The target was the bacterial phosphocarrier protein HPr.

Target sequence: MREEQVTIKDEFGMHLRSIMSLVEVAKSFKSEIVVQFGDEIADGKSPWALLALGIIAGSKITLRAEGDDENEAMAKLLQLAENNFIRPEESPK

Starting nanobody, numbered sequentially along the chain: QVQLVESGGGLVQPGRSLRLSCAASGYTLGFLTMAWYRQAPGKQRELVASISFDGSTDYADSVKGRFTISRDNGKNTVYLQMNSLKPEDTAVYYCNVGKNFYWGQGTQVTVSS

Folding the sequences together gives this model.
Amino acid sequence: MREEQVTIKDEFGMHLRSIMSLVEVAKSFKSEIVVQFGDEIADGKSPWALLALGIIAGSKITLRAEGDDENEAMAKLLQLAENNFIRPEESPK
Amino acid sequence: QVQLVESGGGLVQPGRSLRLSCAASGYTLGFLTMAWYRQAPGKQRELVASISFDGSTDYADSVKGRFTISRDNGKNTVYLQMNSLKPEDTAVYYCNVGKNFYWGQGTQVTVSS
């Protein structure tokens, strides 16, 4: 199991776009992913579970990954978190 | 730290019922998939029942119609109601939360005349 804490720096907290970005990254790995906020833990592959956490600006959250590819999953999740949950994509638009 | 405490196991006669409980401490379970697994001597651990965040349930074929998984998020607890118990249900039953993440220590269920 891998476990890392991150701080949510976006002044609006985690909103739907941020949550969907996390879910998309989490779903690309075989490892199970959970997100802890306070005393609540949610499935990191479920948008509705993550919305229910109500993560606000300045919050610390804990990411956990468990599985064969947990190291790769954690590395990508931390990279995503450092980029304020904005996936780097090249788009003609 | 998640701590999962199972209770409700024991020795019962065939055809009787037991209710297993698993209480979590330190964390709210309502946003995770919860499950019961069992392991009989000399066999691999097998899924018995699961209940997803959205309330969807799944059961092993061998227990369908006899066992019911449920949860009480207000008590941070998951249950397994086991009716019409058979000797084949004899096993250690394990509480599981978050699919691969958190496991209880197990509780023995023995069905014997």

Every structure and binding outcome described here was computed rather than measured.

In round one, the binder's leucine 32 went to valine and phenylalanine 101 to serine, and predicted affinity weakened. Leu32 had rested against the target's Val34, Ile41, Ala42 and Asp43, while Phe101 had covered Met1, Glu32 through Val34, and Arg64 through Glu66. The variant had no reliable docked structure, possibly because both replacements removed nonpolar surface.

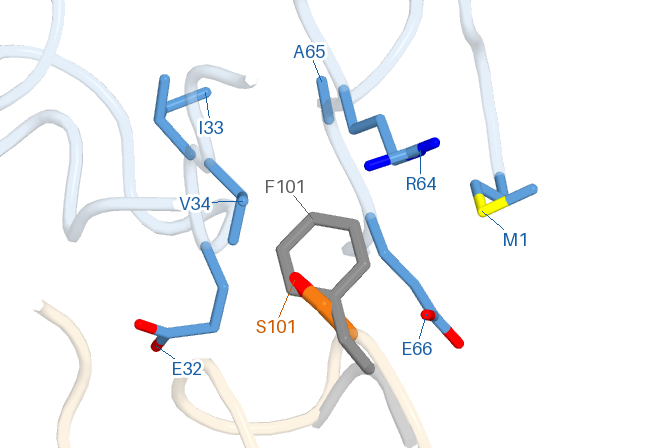
Phenylalanine 101 to serine near the target's Met1, Val34 and Arg64, with the old side chain gray, the new one orange and target residues blue. Here and below, any dashes link polar atoms that lie close in one sampled model; a bond that most other predictions lack is treated as absent in the text.

Here's what phenylalanine 31 to tyrosine and phenylalanine 101 to leucine did to the starting binder: they lowered predicted affinity. Phe31 had touched the target's Glu40, Ala42, Ala52 and Leu53, a largely nonpolar site that might not welcome a hydroxyl. Leucine, meanwhile, lacked the broad face of Phe101. With no dependable pose, either remained a possible cause.

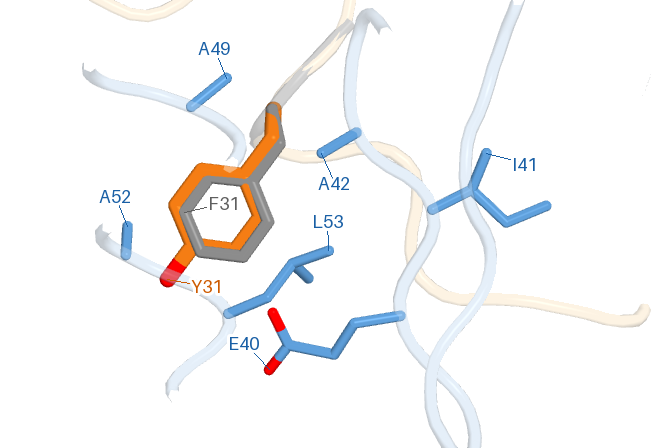
Phenylalanine 31 to tyrosine, with the target's Ala42, Ala52 and Leu53.

Our calculations next indicated that phenylalanine 31 to leucine, with asparagine 100 to lysine, strongly favored complex formation. Leu31 kept the old contacts, including a backbone hydrogen bond to the target's Asp43, and added Ala49. Lys100 lay against the target's Glu32 and Glu66, as asparagine had. A better nonpolar fit and a complementary charge could each have helped. The pair was carried forward as the parent sequence.

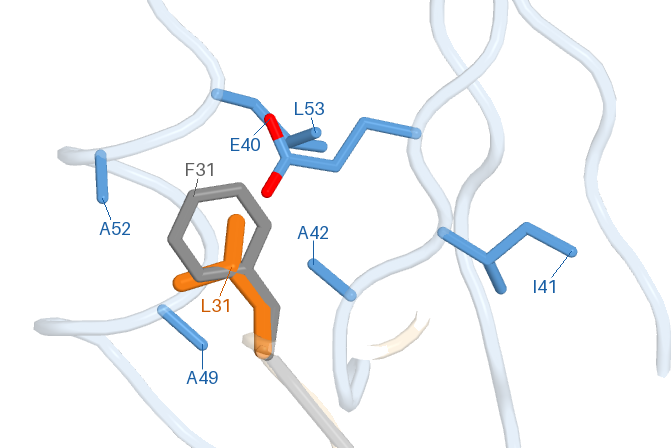
Phenylalanine 31 to leucine, with the target's Ala42, Ala49, Ala52 and Leu53.

Round four brought leucine 32 to tyrosine, probably a far looser binder than the parent sequence. Leucine had fitted against the target's strand residues Val34 and Ile41 through Asp43, but the tyrosine variant could not be placed with confidence. Its long, rigid ring was likely too much for that space.

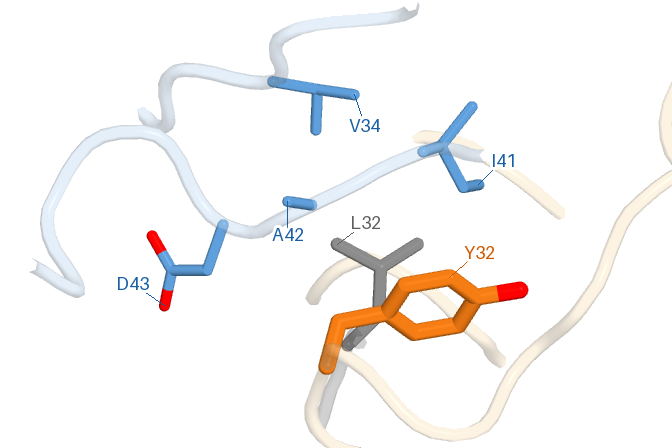
Leucine 32 to tyrosine, with the target's Val34, Ile41, Ala42 and Asp43.

Then came glycine 30 to arginine, and predicted affinity improved. Glycine had made no consistent contact, whereas arginine formed a salt bridge with the target's Glu40. The binder's Leu31 lost its own contact with that glutamate, but the charge pair apparently outweighed this. Arg30 joined the parent sequence.

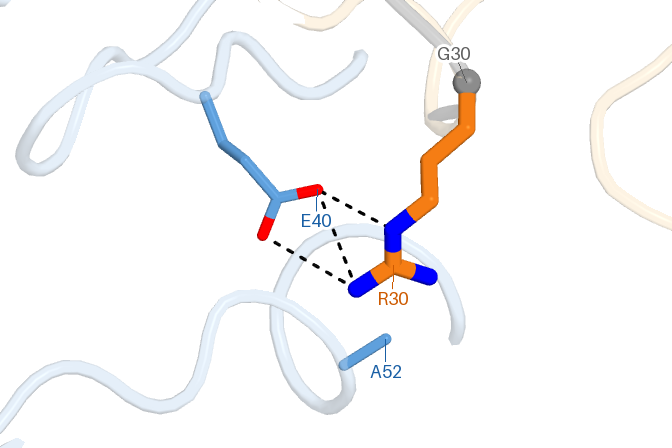
Glycine 30 to arginine, with the target's Glu40 and Ala52.

Applied to the parent sequence, tyrosine 102 to asparagine strongly disfavored predicted binding. The binder's tyrosine had leaned on the target's Ile41, and the variant yielded no trustworthy complex. A short polar amide was presumably a poor substitute for a ring against that hydrocarbon side chain.

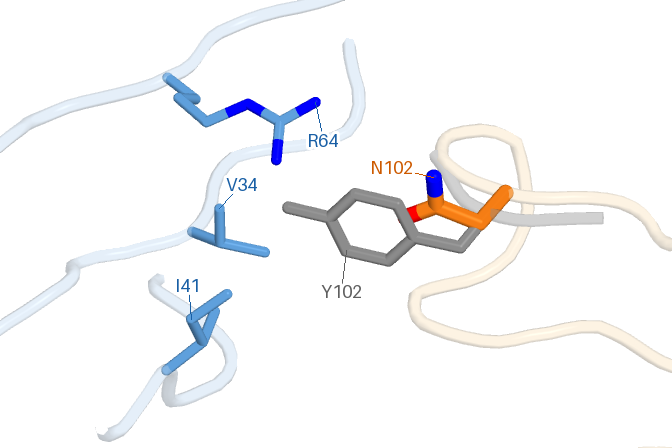
Tyrosine 102 to asparagine, with the target's Val34, Ile41 and Arg64.

Round seven combined tyrosine 27 to histidine, threonine 28 to methionine, lysine 100 to leucine and phenylalanine 101 to lysine, and predicted affinity weakened sharply. The binder's Tyr27 and Thr28 had engaged the target around Asp39 and Ile41. The other mutations took a positive charge from beside the target's Glu32 and Glu66 and replaced a well-packed ring with a charged chain. No convincing pose emerged to separate these effects.

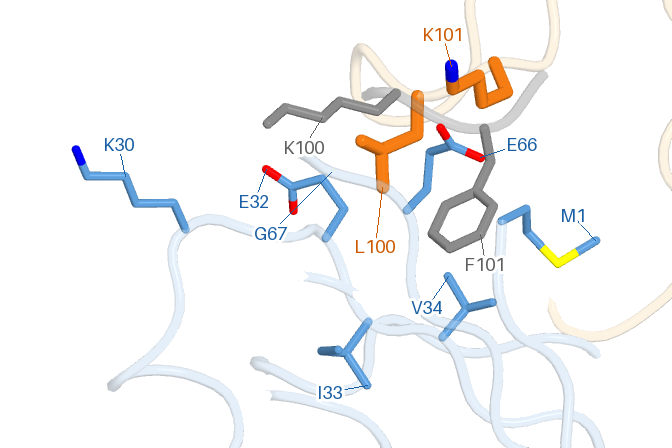
Phenylalanine 101 to lysine and lysine 100 to leucine, laid onto the earlier design's pose beside the target's Glu32, Val34 and Glu66.

What did leucine 32 to isoleucine, glycine 98 to alanine and lysine 100 to arginine do? They lowered predicted affinity. Ile32 and Arg100 kept their predecessors' partners, and Ala98 only grazed the target's Glu32 and Val34. The binder's Thr28 lost a backbone hydrogen bond to the target's Ile41, but Tyr27 gained bonds to the target's Gln36 and Arg64, so the contacts gave no clear explanation.

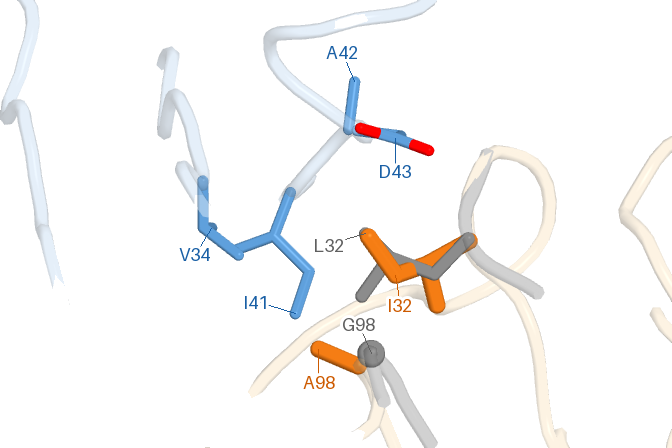
Leucine 32 to isoleucine and glycine 98 to alanine, with the target's Val34, Ile41, Ala42 and Asp43.

Our calculations indicated that leucine 29 to phenylalanine, arginine 30 to histidine, leucine 32 to isoleucine and glycine 98 to serine together strongly disfavored complex formation. Histidine, mostly uncharged, was unlikely to preserve the salt bridge to the target's Glu40, and phenylalanine added bulk where Leu29 had met the target's Ile41. The pose was too uncertain to test either idea.

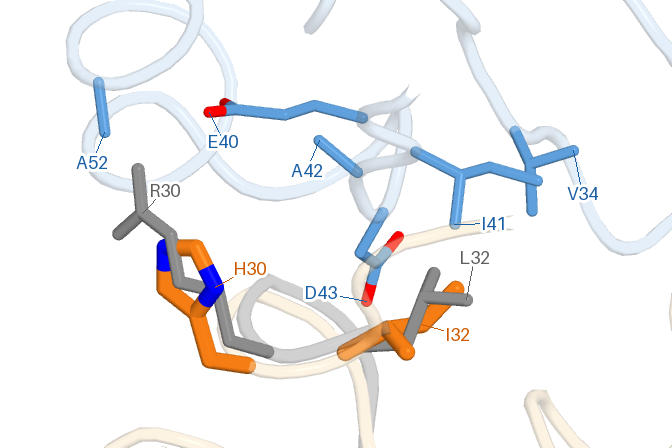
Leucine 32 to isoleucine and arginine 30 to histidine, with the target's Glu40, Ile41 and Ala42.

Round ten paired phenylalanine 53 to asparagine with lysine 99 to isoleucine, probably binding far more loosely than the parent sequence. Phe53 had packed against Trp48 and Ala49 on a target helix, and Lys99 against the target's Glu32. No reliable complex was found. Losing the aromatic contact was one plausible cause, though a positive charge had also gone.

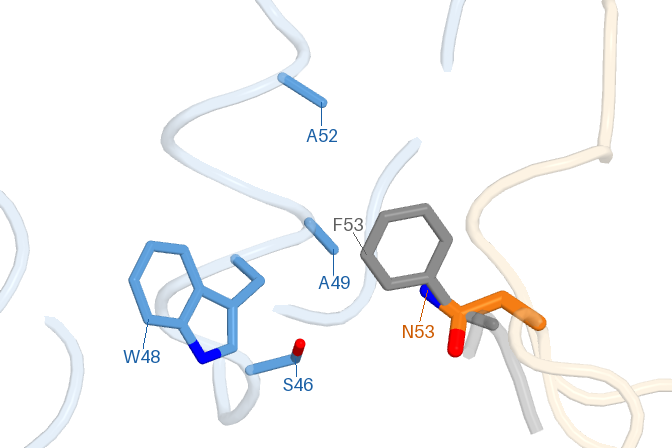
Phenylalanine 53 to asparagine, with the target's Ser46, Trp48 and Ala49.

Next was tyrosine 102 to methionine, and predicted affinity worsened greatly, again without a credible pose. Methionine was nonpolar and might have suited the target's Ile41. Taken with asparagine, it suggested that this binder position needed tyrosine's shape or hydroxyl, beyond simple hydrophobicity.

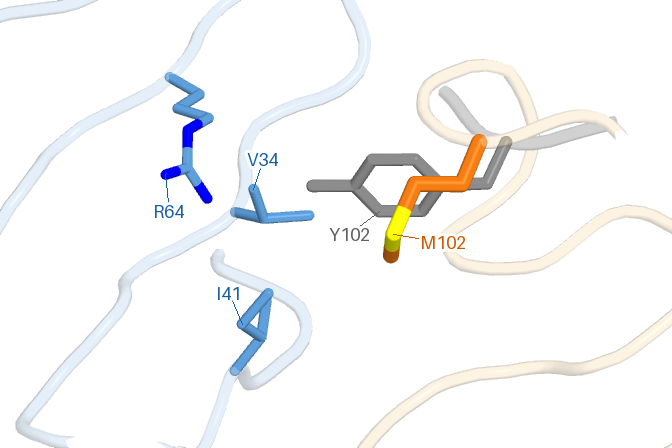
Tyrosine 102 to methionine, with the target's Val34, Ile41 and Arg64.

Applied together, tyrosine 27 to leucine and phenylalanine 53 to asparagine strongly disfavored predicted binding. Leu27 still met the target's Gln36, Asp39 and Ile41, but Asn53 lost Trp48 and only brushed Ser46 and Ala49. The binder's Thr28 and Leu29 also let go of the target's Ile41. Asn53 had now appeared in two large setbacks, which cast suspicion on it without isolating it.

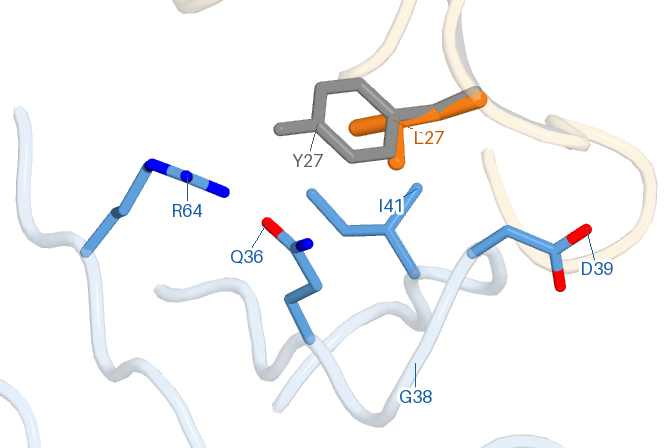
Tyrosine 27 to leucine, with the target's Gln36, Asp39 and Ile41.

In round thirteen, threonine 28 to arginine, aspartate 58 to asparagine and lysine 99 to isoleucine improved predicted affinity. Arg28 kept the backbone hydrogen bonds to the target's Asp39 and Ile41, and now packed on Asp39 as well as Glu40, plausibly suiting their negative charge. Residue 58 remained out of steady contact, and Ile99 still touched the target's Glu32. All three entered the parent sequence, which also made Ile99 a less likely culprit in round ten.

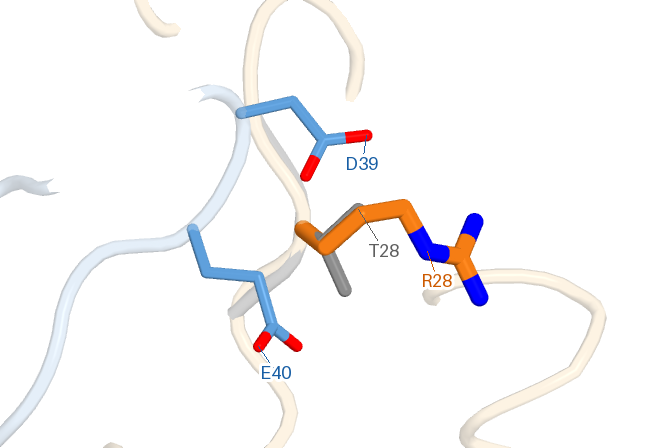
Threonine 28 to arginine, with the target's Asp39 and Glu40.

Here's what tyrosine 27 to leucine, leucine 29 to valine, methionine 34 to lysine and aspartate 54 to glutamate did: they raised predicted affinity. Leu27 kept tyrosine's packing partners but lost a hydrogen bond to the target's Gln36, and Val29 had only slight contact with the target's Ile41. Lys34 made no steady contact, while Glu54 just reached the target's Ser46 and Trp48. These changes did not readily explain the gain, but all four were carried forward.

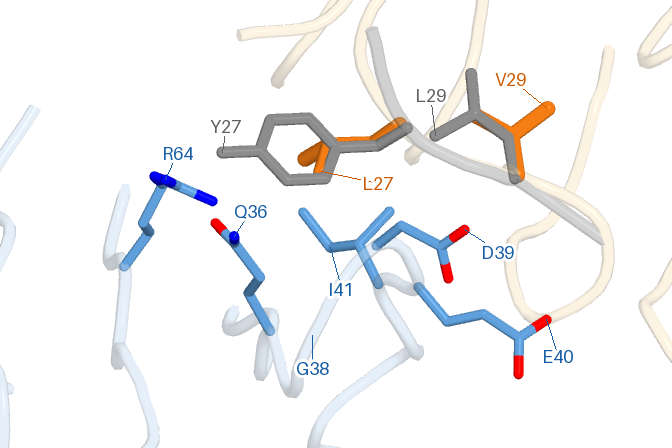
Tyrosine 27 to leucine and leucine 29 to valine, with the target's Gln36, Asp39 and Ile41.

Our calculations indicated that tyrosine 102 to threonine disfavored complex formation. Threonine no longer held the target's Ile41. Elsewhere, the binder's Leu31 lost its backbone bond to the target's Asp43 and its packing on Ala49, and Leu32 lost Asp43 too. New contacts from the binder's Phe53 to the target's Ala52, and from Lys100 to Glu32, did not compensate. Tyr102 may therefore have helped seat the neighboring loop.

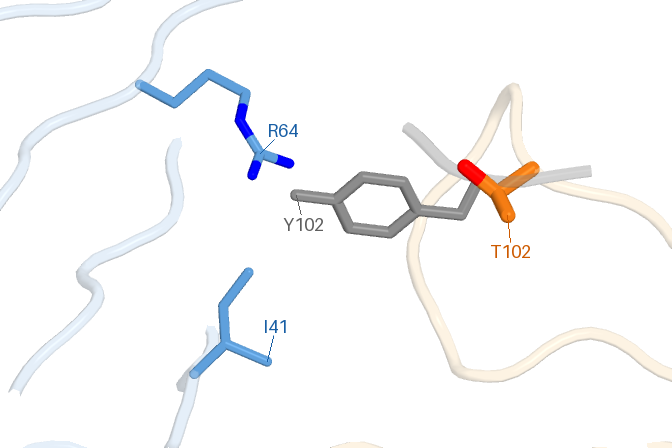
Tyrosine 102 to threonine, with the target's Ile41 and Arg64.

Round sixteen brought leucine 27 to lysine, leucine 32 to valine and phenylalanine 101 to tryptophan, probably far looser in binding than the parent sequence. Lys27 traded the target's Ile41 for a hydrogen bond to the Gly38 backbone, and Val32 lost the target's Val34 and Asp43. Trp101 kept the target's Arg64 through Glu66 but left Met1 and Glu32 through Val34. New hydrogen bonds from the binder's Glu54 and Tyr102 apparently could not replace so much packing.

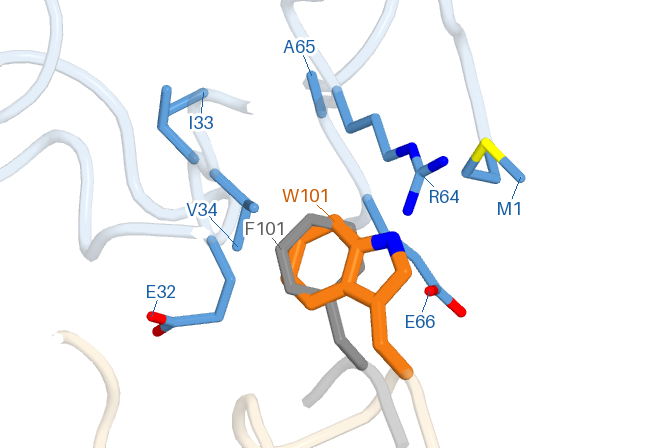
Phenylalanine 101 to tryptophan, with the target's Met1, Glu32, Val34, Arg64 and Glu66.

Then came arginine 30 to aspartate, phenylalanine 53 to tyrosine and phenylalanine 101 to tyrosine, and predicted affinity worsened greatly. Aspartate put a negative charge where arginine had paired with the target's Glu40, inviting repulsion. The tyrosines added hydroxyls to rings that had packed by the target's Trp48 and Val34, respectively. Without a dependable structure, their share of the loss stayed unknown.

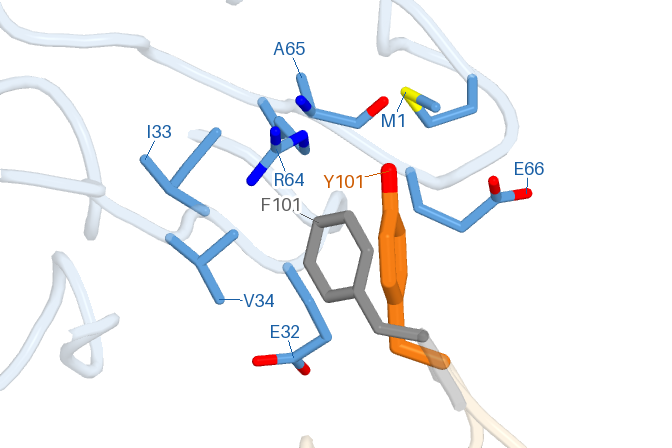
Phenylalanine 101 to tyrosine, laid onto the earlier design's pose beside the target's Met1, Val34 and Arg64.

Applied to the parent sequence, leucine 27 to tyrosine, leucine 32 to lysine, phenylalanine 53 to alanine and lysine 100 to methionine strongly disfavored predicted binding and left the pose unresolved. Tyr27 had served in earlier parents, so the other mutations seemed likelier causes. They put a charge where leucine had met the target's Val34 and Ile41, removed the ring against Trp48, and withdrew a positive charge from Glu32 and Glu66.

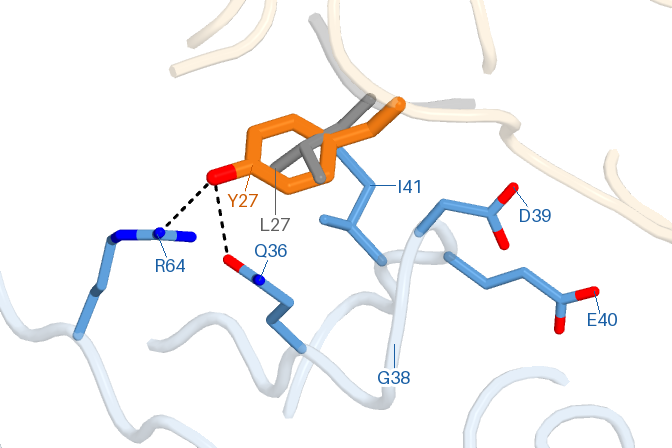
Leucine 27 to tyrosine, with the target's Gln36, Asp39 and Ile41.

In round nineteen, leucine 32 to isoleucine left predicted affinity about as it was. Isoleucine kept the target's Ile41, Ala42 and Asp43 but lost Val34, while the binder's Val29 packed more fully on Ile41. An aliphatic side chain of equal size thus seemed tolerated, pointing toward the accompanying mutations in rounds eight and nine. The parent sequence kept leucine.

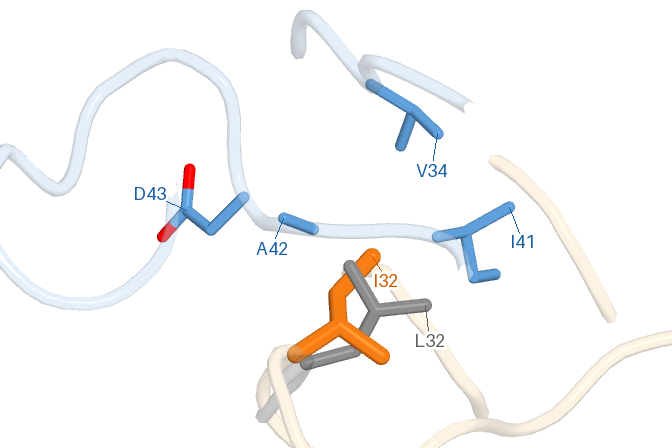
Leucine 32 to isoleucine, with the target's Val34, Ile41, Ala42 and Asp43.

The best design overall came from round fourteen and carried the mutations of rounds three, five, thirteen and fourteen. Its interface was modelled with confidence, and it was predicted to bind far better than the starting nanobody.

Its sequence: QVQLVESGGGLVQPGRSLRLSCAASGLRVRLLTKAWYRQAPGKQRELVASISFEGSTNYADSVKGRFTISRDNGKNTVYLQMNSLKPEDTAVYYCNVGIKFYWGQGTQVTVSS

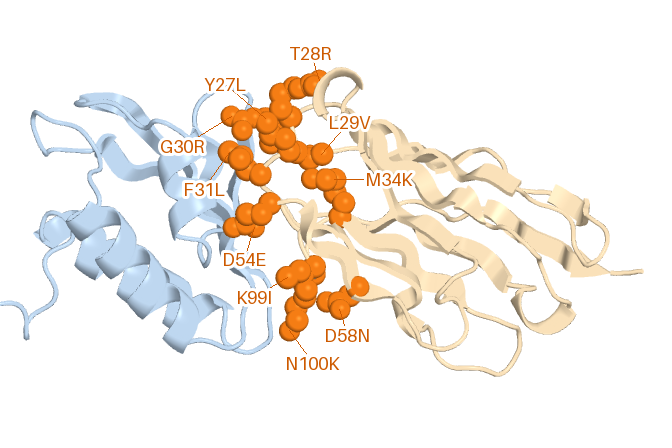
The whole final complex, with the target pale blue, the binder pale orange and side chains that differ from the start as orange spheres.

So what did this target want? The predictions favored a binder whose residues 28 and 31 made backbone hydrogen bonds to the target's Asp39, Ile41 and Asp43, surrounded by well-fitted nonpolar side chains. That meant leucine at 31 against the target's Ala42, Ala49, Ala52 and Leu53, leucine or isoleucine at 32, and leucine or tyrosine at 27 beside the target's Ile41. They also favored positive charge facing the target's acidic residues: arginine at 30 for Glu40, arginine at 28 near Asp39, and lysine at 100 near Glu32 and Glu66. Of these, only Arg30 was tested alone.

Three binder rings were best left in place: Phe53 on the target's Trp48, Phe101 across the patch around Val34 and Arg64, and Tyr102 on Ile41. Every variant replacing one of them was predicted to bind worse, though only Tyr102 was changed in isolation. The predictions argued most directly against tyrosine at 32 and the loss of Tyr102. More tentatively, they disfavored valine or lysine at 32, negative charge facing the target's Glu40, and giving up broad packing for a few extra hydrogen bonds.